The target is a bacterial bis(5'-nucleosyl)-tetraphosphatase (asymmetrical).

Target sequence: MKKQTSAGIVVYYQADKDSEPEFLLLHYLSGHWDLPKGKLEEGEDTLTAAVRELQEETGLTDARLHDGFSFELSYTFKGKDGQPIEKTVTFFLGSVARKEVTLSHEHIGYAWIPYQLAHRQLTFANAKELLQKAAIFLREKGLLVS

Starting minibinder: QLSLYYGFNPNKQPSKEGARAFMQMMMMDILQDLAEKKKAGESTDEVLKEISIVLALMPDEDKEVYGQMLELVKKQ

Predicted structure:
């Protein structure tokens, strides 16, 4: 079975610690909404890949990551030759200081939205679960009240 | 006050018109879900919370229109 490793970041913007965090969701050409992520390059660790992919997909370069958050997704999909591929995606959680986004060609749009609406908007159940885990983490830090 | 940005590729800047359209589409989706949950006798608490969040983000004229739609759905 072929394996594919990717990394990404649950990205939020928060004007100050008492403001509601707004999460970055990307609208992909396929029509689905998901978090920023991409494949590891050869020899690349997941943290480096997550930061690089955020920059490539959105232009954001200043994400401040939380040391204590890491979440892994796993699933299988069908490759171009019909062979199953096992995909693992490691997600970190981080804040950015600005909301200006320059999308890659893979995306048709983006949105900065509060937790409840971001959870609704995400297309896939595993991404919804990831966002819920991120929200729990932020609540424990006093950074999300809702 | 929360802000909602919706931007497009390539090279389009975020716009108030795009954000408004996105909120309107999201509101229509949530209102449909409310109607379905009411018909099914399911809890509406989470959907009503989502509606309140979207209404708070909308321009005043949209708040009025979609607030009236919400009341009609509640009466069905």

All structures and binding outcomes described here come from computation, not from measurement.

The first trial makes two changes to the binder, Phe8→Arg in its strand and Glu50→Tyr in its second helix, and predicted affinity is lower. Arg8 gains a backbone hydrogen bond with target Ile108. Tyr50 lies against target Gln116 and Arg120 but cannot form the glutamate's salt bridge to that arginine. The lost charge pair may be the cost, though the changes are not separated. The starting design remains the parent, the best design so far, on which the next trial builds.

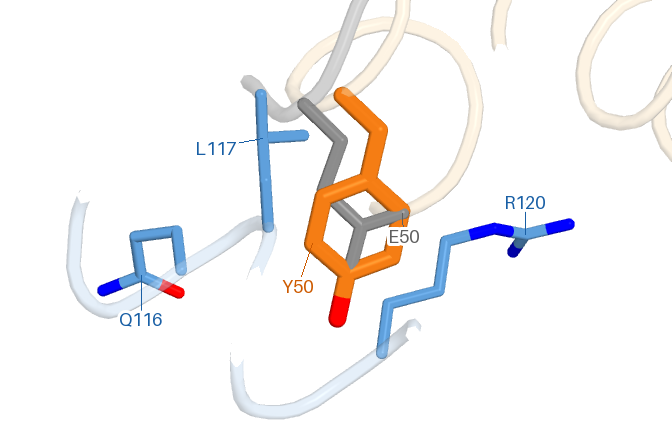
Glu50→Tyr, with the old side chain in gray, the new one in orange, and target Gln116, Leu117 and Arg120 in blue. Only one of the repeated predictions is pictured each time, with dashes for its possible hydrogen bonds; the text follows the consensus of the predictions, so the two can differ.

Trial 2 combines Phe22→Met in the first helix with Glu50→Asp, and comes out far behind in the prediction. In the parent, the Phe22 ring rests against target Trp33, Ala111 and Gln121. The variant cannot be placed reliably on the target, so it is unclear whether the missing ring or the shorter acid matters more.

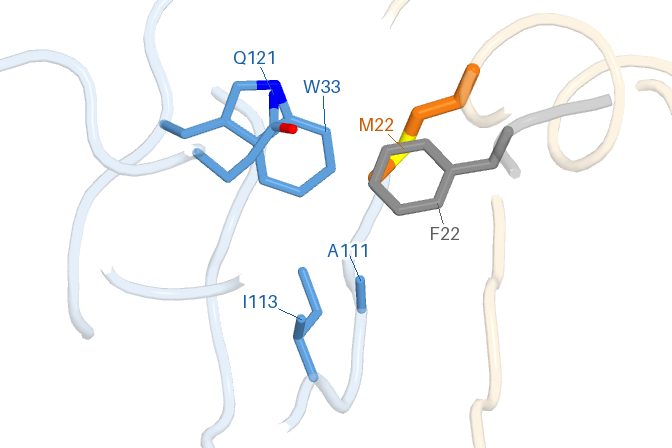
Phe22→Met beside target Trp33, Ala111, Ile113 and Gln121.

Trial 3, Asp33→Phe in the first helix, is predicted to weaken binding greatly. The aspartate forms a salt bridge with target Arg120, which an uncharged ring cannot replace. No dependable binding arrangement emerges, suggesting that this charge pair helps anchor the helix.

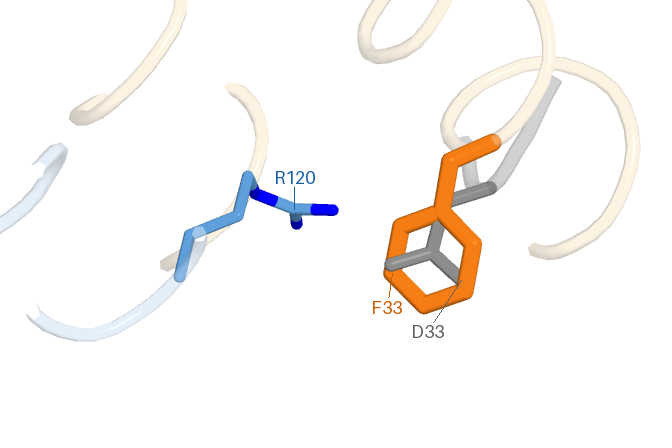
Asp33→Phe beside target Arg120.

Trial 4 pairs Ile30→Leu in the first helix with Lys49→Tyr in the second, and predicted affinity is about the same. Each new side chain keeps its predecessor's partner: target Arg120 for Leu30 and target Gln116 for Tyr49. Binder Glu46 and Glu50 gain hydrogen bonds to that glutamine, while binder Asp29 loses its salt bridge to the arginine. These effects may cancel, and the parent stays.

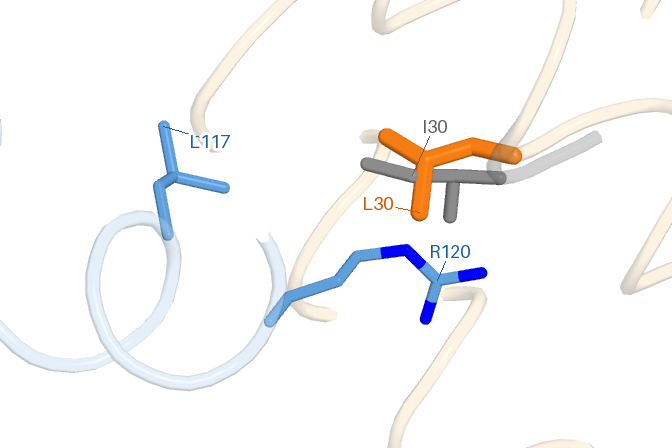
Ile30→Leu with target Leu117 and Arg120.

With Pro14→Lys, in the loop after the binder's strand, trial 5 is inferior by the score. The proline only grazes target Tyr110, and the lysine finds no lasting partner. Several other contacts rearrange, including the loss of the hydrogen bond from binder Tyr6 to target His27. Proline restricts the backbone, so its value may lie in shaping the loop.

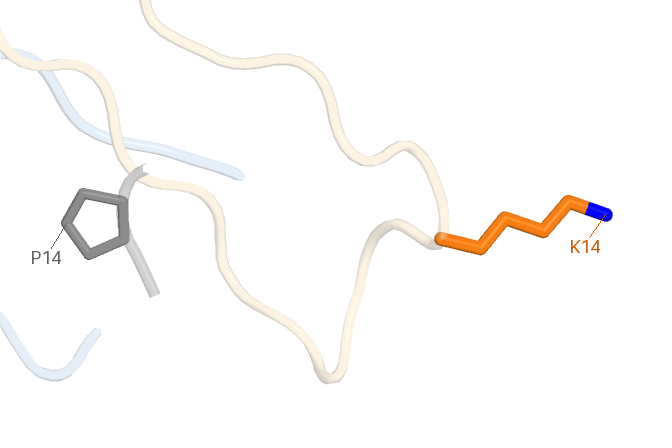
Pro14→Lys, with the parent superimposed on the new pose and no target residue near enough to draw.

Trial 6 tests Asp33→Leu, and the modelled interface deteriorates sharply. Leucine is closer to aspartate in size and shape than phenylalanine is, yet the binder again has no reliable placement. Both replacements remove the charge facing target Arg120, which points to charge as the likely requirement.

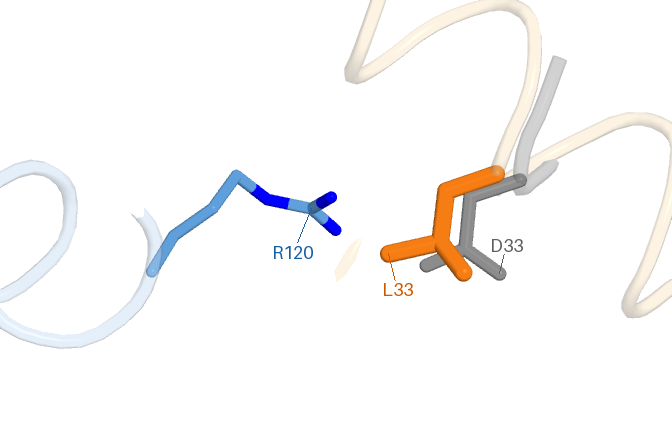
Asp33→Leu near target Arg120, with the variant superimposed on the parent's pose.

Trial 7 makes Tyr6→Phe in the strand and Val54→Glu in the second helix, and predicted affinity is far lower. The first change removes the hydroxyl that can hydrogen-bond to target His27. The second puts a charge where valine meets the hydrophobic target Leu117. Burying a charge is usually costly, but without a trustworthy model of the complex, neither change can be singled out.

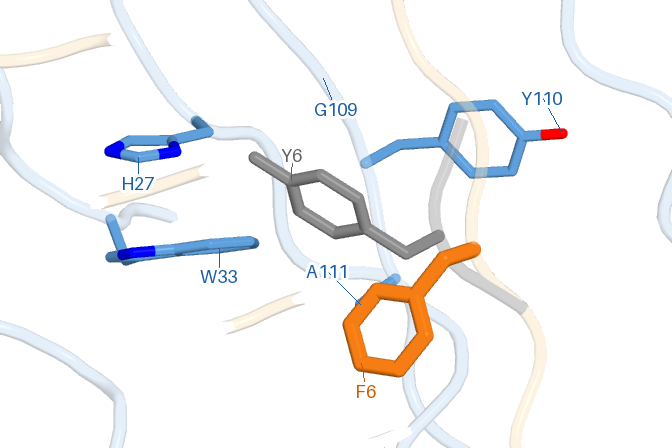
Tyr6→Phe among target His27, Trp33, Gly109, Tyr110 and Ala111.

Phe22→Tyr and Glu50→Asp together leave trial 8 far behind in the prediction. Tyr22 still touches target Trp33 and Ala111 and now hydrogen-bonds to target Gln121, while Asp50 keeps the salt bridge to target Arg120. The contacts do not explain so large a drop.

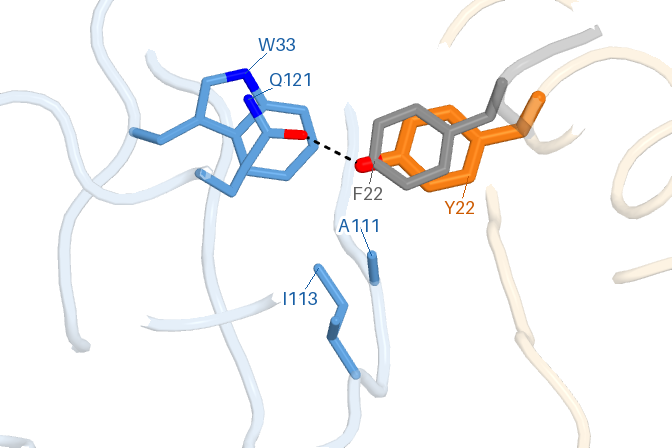
Phe22→Tyr beside target Trp33, Ala111, Ile113 and Gln121.

Trial 9 makes the single change Glu50→Asn, which is predicted to weaken binding. The shorter, neutral amide merely brushes target Gln116, Leu117 and Arg120, giving up both the salt bridge and the packing against the arginine. Glutamate's charge, its reach, or both appear to matter.

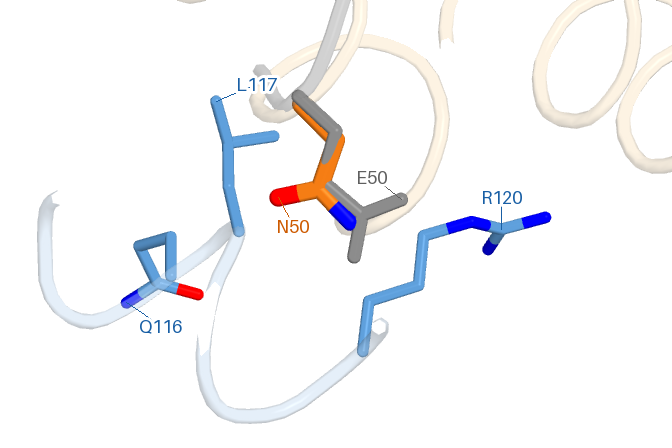
Glu50→Asn with target Gln116, Leu117 and Arg120.

In trial 10, Met26→Ser in the first helix is greatly inferior by the score. Methionine's long nonpolar side chain reaches target Leu117, whereas with serine the binder's position becomes uncertain. A small polar residue probably leaves this hydrophobic patch poorly covered.

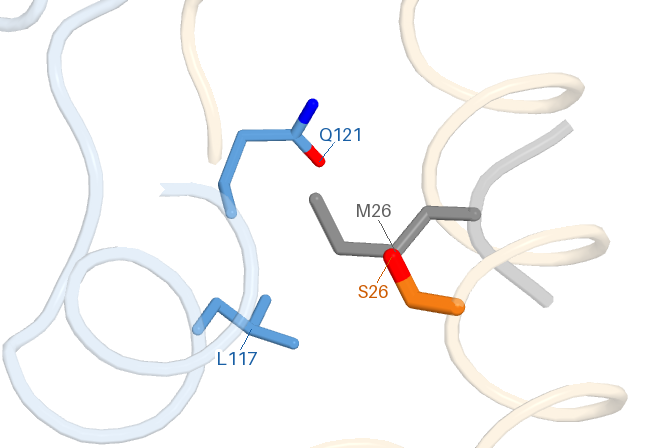
Met26→Ser beside target Leu117 and Gln121.

Trial 11 makes Tyr5→Thr and Gly7→Ala, both in the strand, and predicted affinity is far higher. Where the tyrosine leans on target Lys99, Thr5 hydrogen-bonds to it, while keeping the packing and backbone hydrogen bond with target Trp112. Ala7 preserves the backbone bond to target Tyr110 and adds packing against it. Nearby, binder Gln1 gains a backbone bond with target Glu20, although binder Tyr6 loses its bond to target His27.

Threonine favors extended backbones and alanine is less flexible than glycine, so the strand may be better prepared to pair with the target's strand. The credit belongs to the two changes jointly, and both carry forward in the new parent.

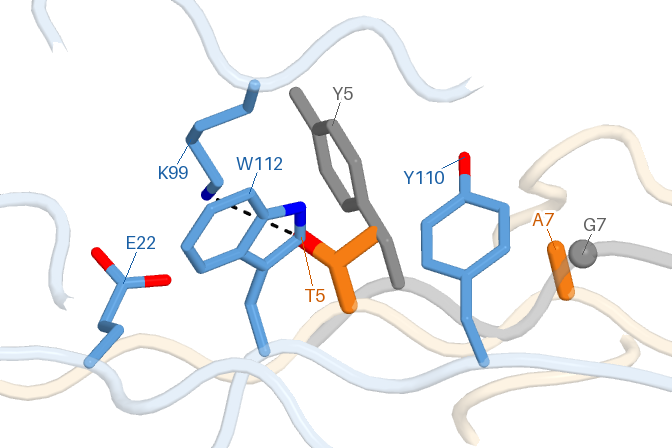
Tyr5→Thr and Gly7→Ala with target Glu22, Lys99, Tyr110 and Trp112.

Trial 12, Leu4→Met in the loop before the strand, comes out level with this parent in the prediction. Methionine keeps leucine's contact with target Pro114 and also reaches target Ile113. The extra contact brings no clear benefit, so Leu4 stays.

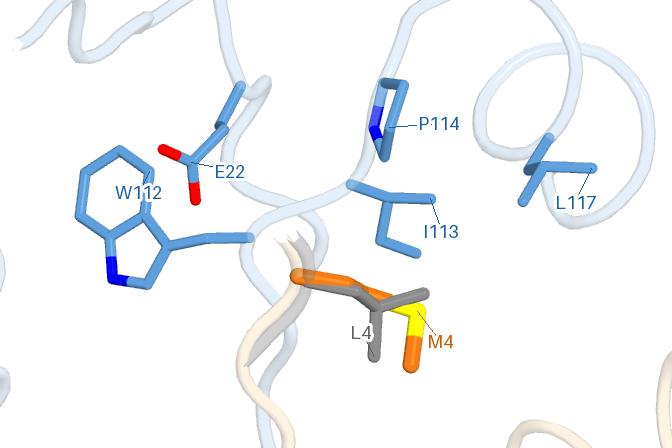
Leu4→Met among target Glu22, Trp112, Ile113, Pro114 and Leu117.

With Thr5→Phe in trial 13, the modelled interface deteriorates greatly. The ring rests on target Lys99 and Trp112, but the hydrogen bond to the lysine and the backbone bond to the tryptophan both disappear, as does the bond from binder Gln1 to target Glu20. Since Ala7 is still present, this supports a role for threonine itself, whose compact polar side chain seems to suit the site better than a nonpolar ring.

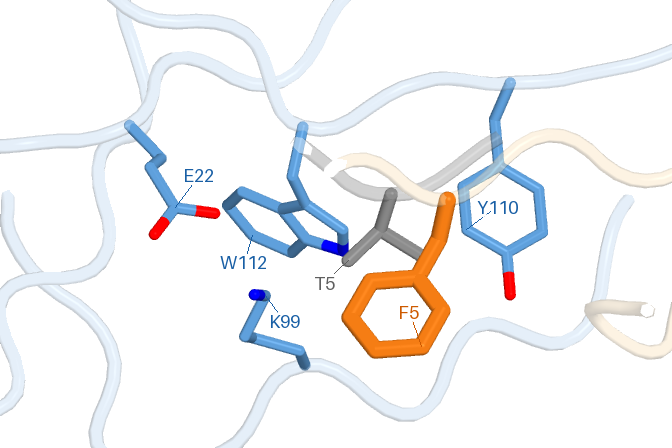
Thr5→Phe with target Glu22, Lys99, Tyr110 and Trp112.

Trial 14 introduces Glu50→Arg, and predicted affinity is lower. The salt bridge to target Arg120 is gone, and the new arginine holds no stable contact with the target. The binder shifts, losing contacts at its N-terminus while its Tyr6 settles against target His27 and Gly109. Repulsion between the arginines may contribute, although the asparagine trial suggests that losing the glutamate is costly in itself.

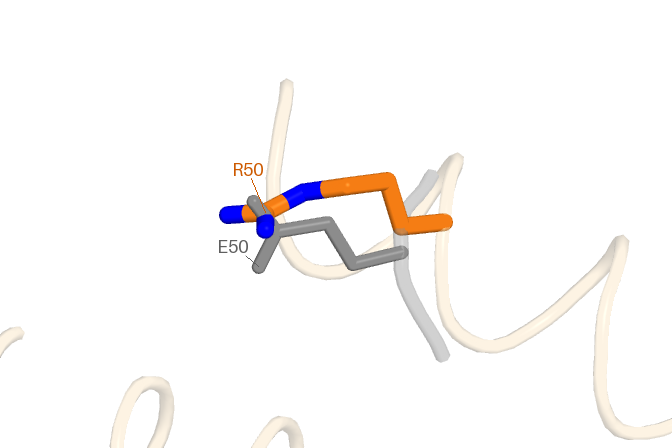
Glu50→Arg, with the parent superimposed on the new pose and no target residue near enough to draw.

Trial 15, Asn9→Ala just past the strand, is predicted to strengthen binding. Both residues lie against target Ile108 and share a backbone hydrogen bond with it, so the contacts do not account for the gain. One possibility is that alanine avoids the cost of stripping water from an amide that has no steady hydrogen bond to the target in this parent. Ala9 joins Thr5 and Ala7 in the new parent.

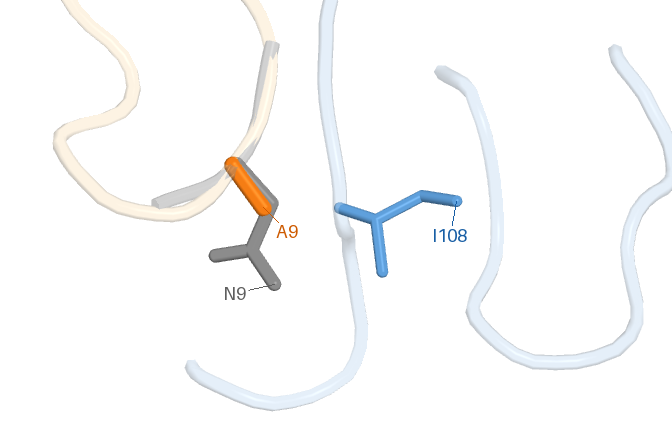
Asn9→Ala beside target Ile108.

Trial 16 combines Phe8→Gln in the strand with Ile53→Thr in the second helix, and predicted affinity is essentially unchanged. Gln8 only skims target Ile108, on which the phenylalanine rests. Thr53 keeps contact with target Leu117 and trades target Gln116 for Pro114. Smaller polar residues seem tolerated here, at least together, but neither is carried forward.

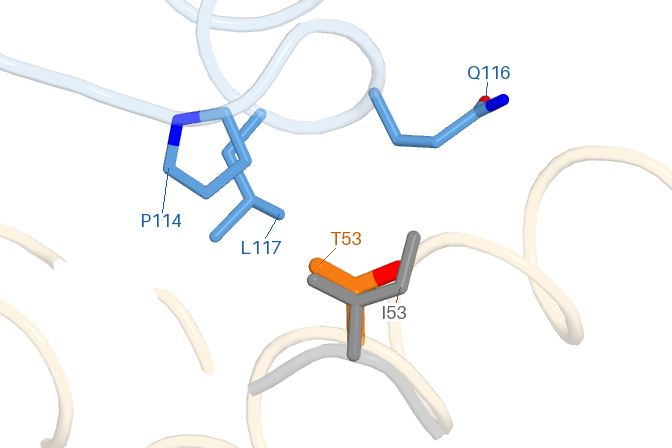
Ile53→Thr with target Pro114, Gln116 and Leu117.

Phe22→Tyr and Ile30→Leu make trial 17 inferior by the score. Leu30 still lies along target Arg120. Tyr22 gains a hydrogen bond to target Gln121 but loses the ring's packing against target Trp33 and Ile113. Because Leu30 also appears in the neutral fourth trial, the tyrosine is the likelier cause, its hydroxyl perhaps fitting poorly in a largely nonpolar site.

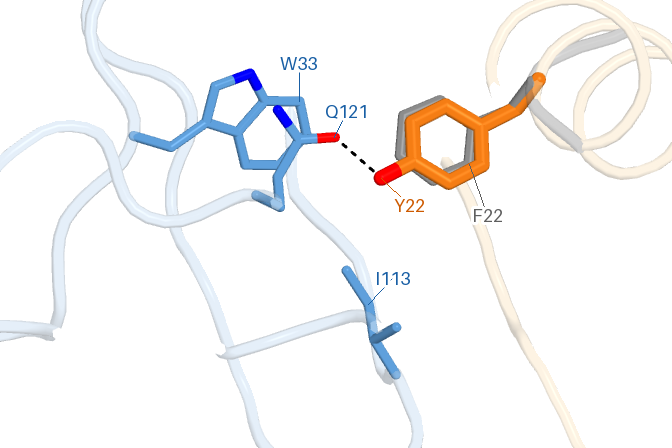
Phe22→Tyr beside target Trp33, Ile113 and Gln121.

Trial 18, Ser3→Pro in the N-terminal loop, comes out far behind in the prediction. Serine has only glancing contact with target Glu22, Lys99, Trp112 and Pro114, and proline has no persistent partner. The larger losses are next door: binder Gln1 gives up its backbone bonds to target Asp18 and Glu20, and binder Leu2 leaves that same glutamate. Proline's constrained backbone probably steers the terminus away.

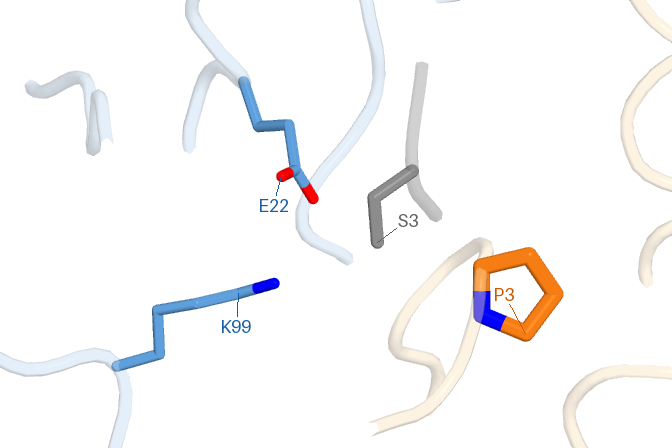
Ser3→Pro with target Glu22 and Lys99.

The best design overall is the one from trial 15, carrying Tyr5→Thr, Gly7→Ala and Asn9→Ala. Its predicted affinity is far higher than the starting design's, and its interface is modelled with confidence.

Final minibinder: QLSLTYAFAPNKQPSKEGARAFMQMMMMDILQDLAEKKKAGESTDEVLKEISIVLALMPDEDKEVYGQMLELVKKQ

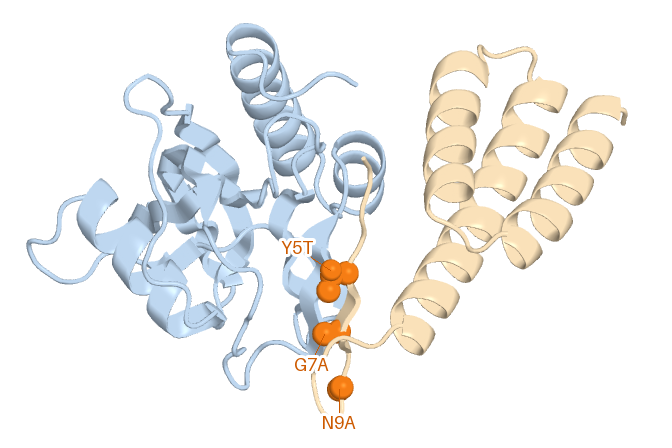
The final complex, with the target in pale blue, the binder in pale orange, and the side chains that differ from the start as orange spheres.

Against this target, the predictions favor a binder whose backbone at positions 5, 7 and 9 pairs with target Trp112, Tyr110 and Ile108. Small side chains suit this stretch: threonine at 5, which also hydrogen-bonds to target Lys99, and alanine at 7 and 9, although Ala7 is never tested alone. The binder's N-terminus appears to need the freedom to reach target Asp18 and Glu20.

On the binder's helices, the predictions favor phenylalanine at 22 against target Trp33 and Ile113, and nonpolar Met26 and probably Val54 over target Leu117. They also favor the binder's acidic pair, Asp33 and Glu50, around target Arg120. Binder positions 4, 8, 30, 49 and 53 look more tolerant, mostly on the evidence of paired changes.

The predictions argue against removing either of those acids, shrinking Met26 to serine, placing phenylalanine at position 5, introducing proline at 3 or exchanging Pro14 for lysine. Replacing Phe22 or putting a charge at 54 also looks unfavorable, though each is seen only alongside another change.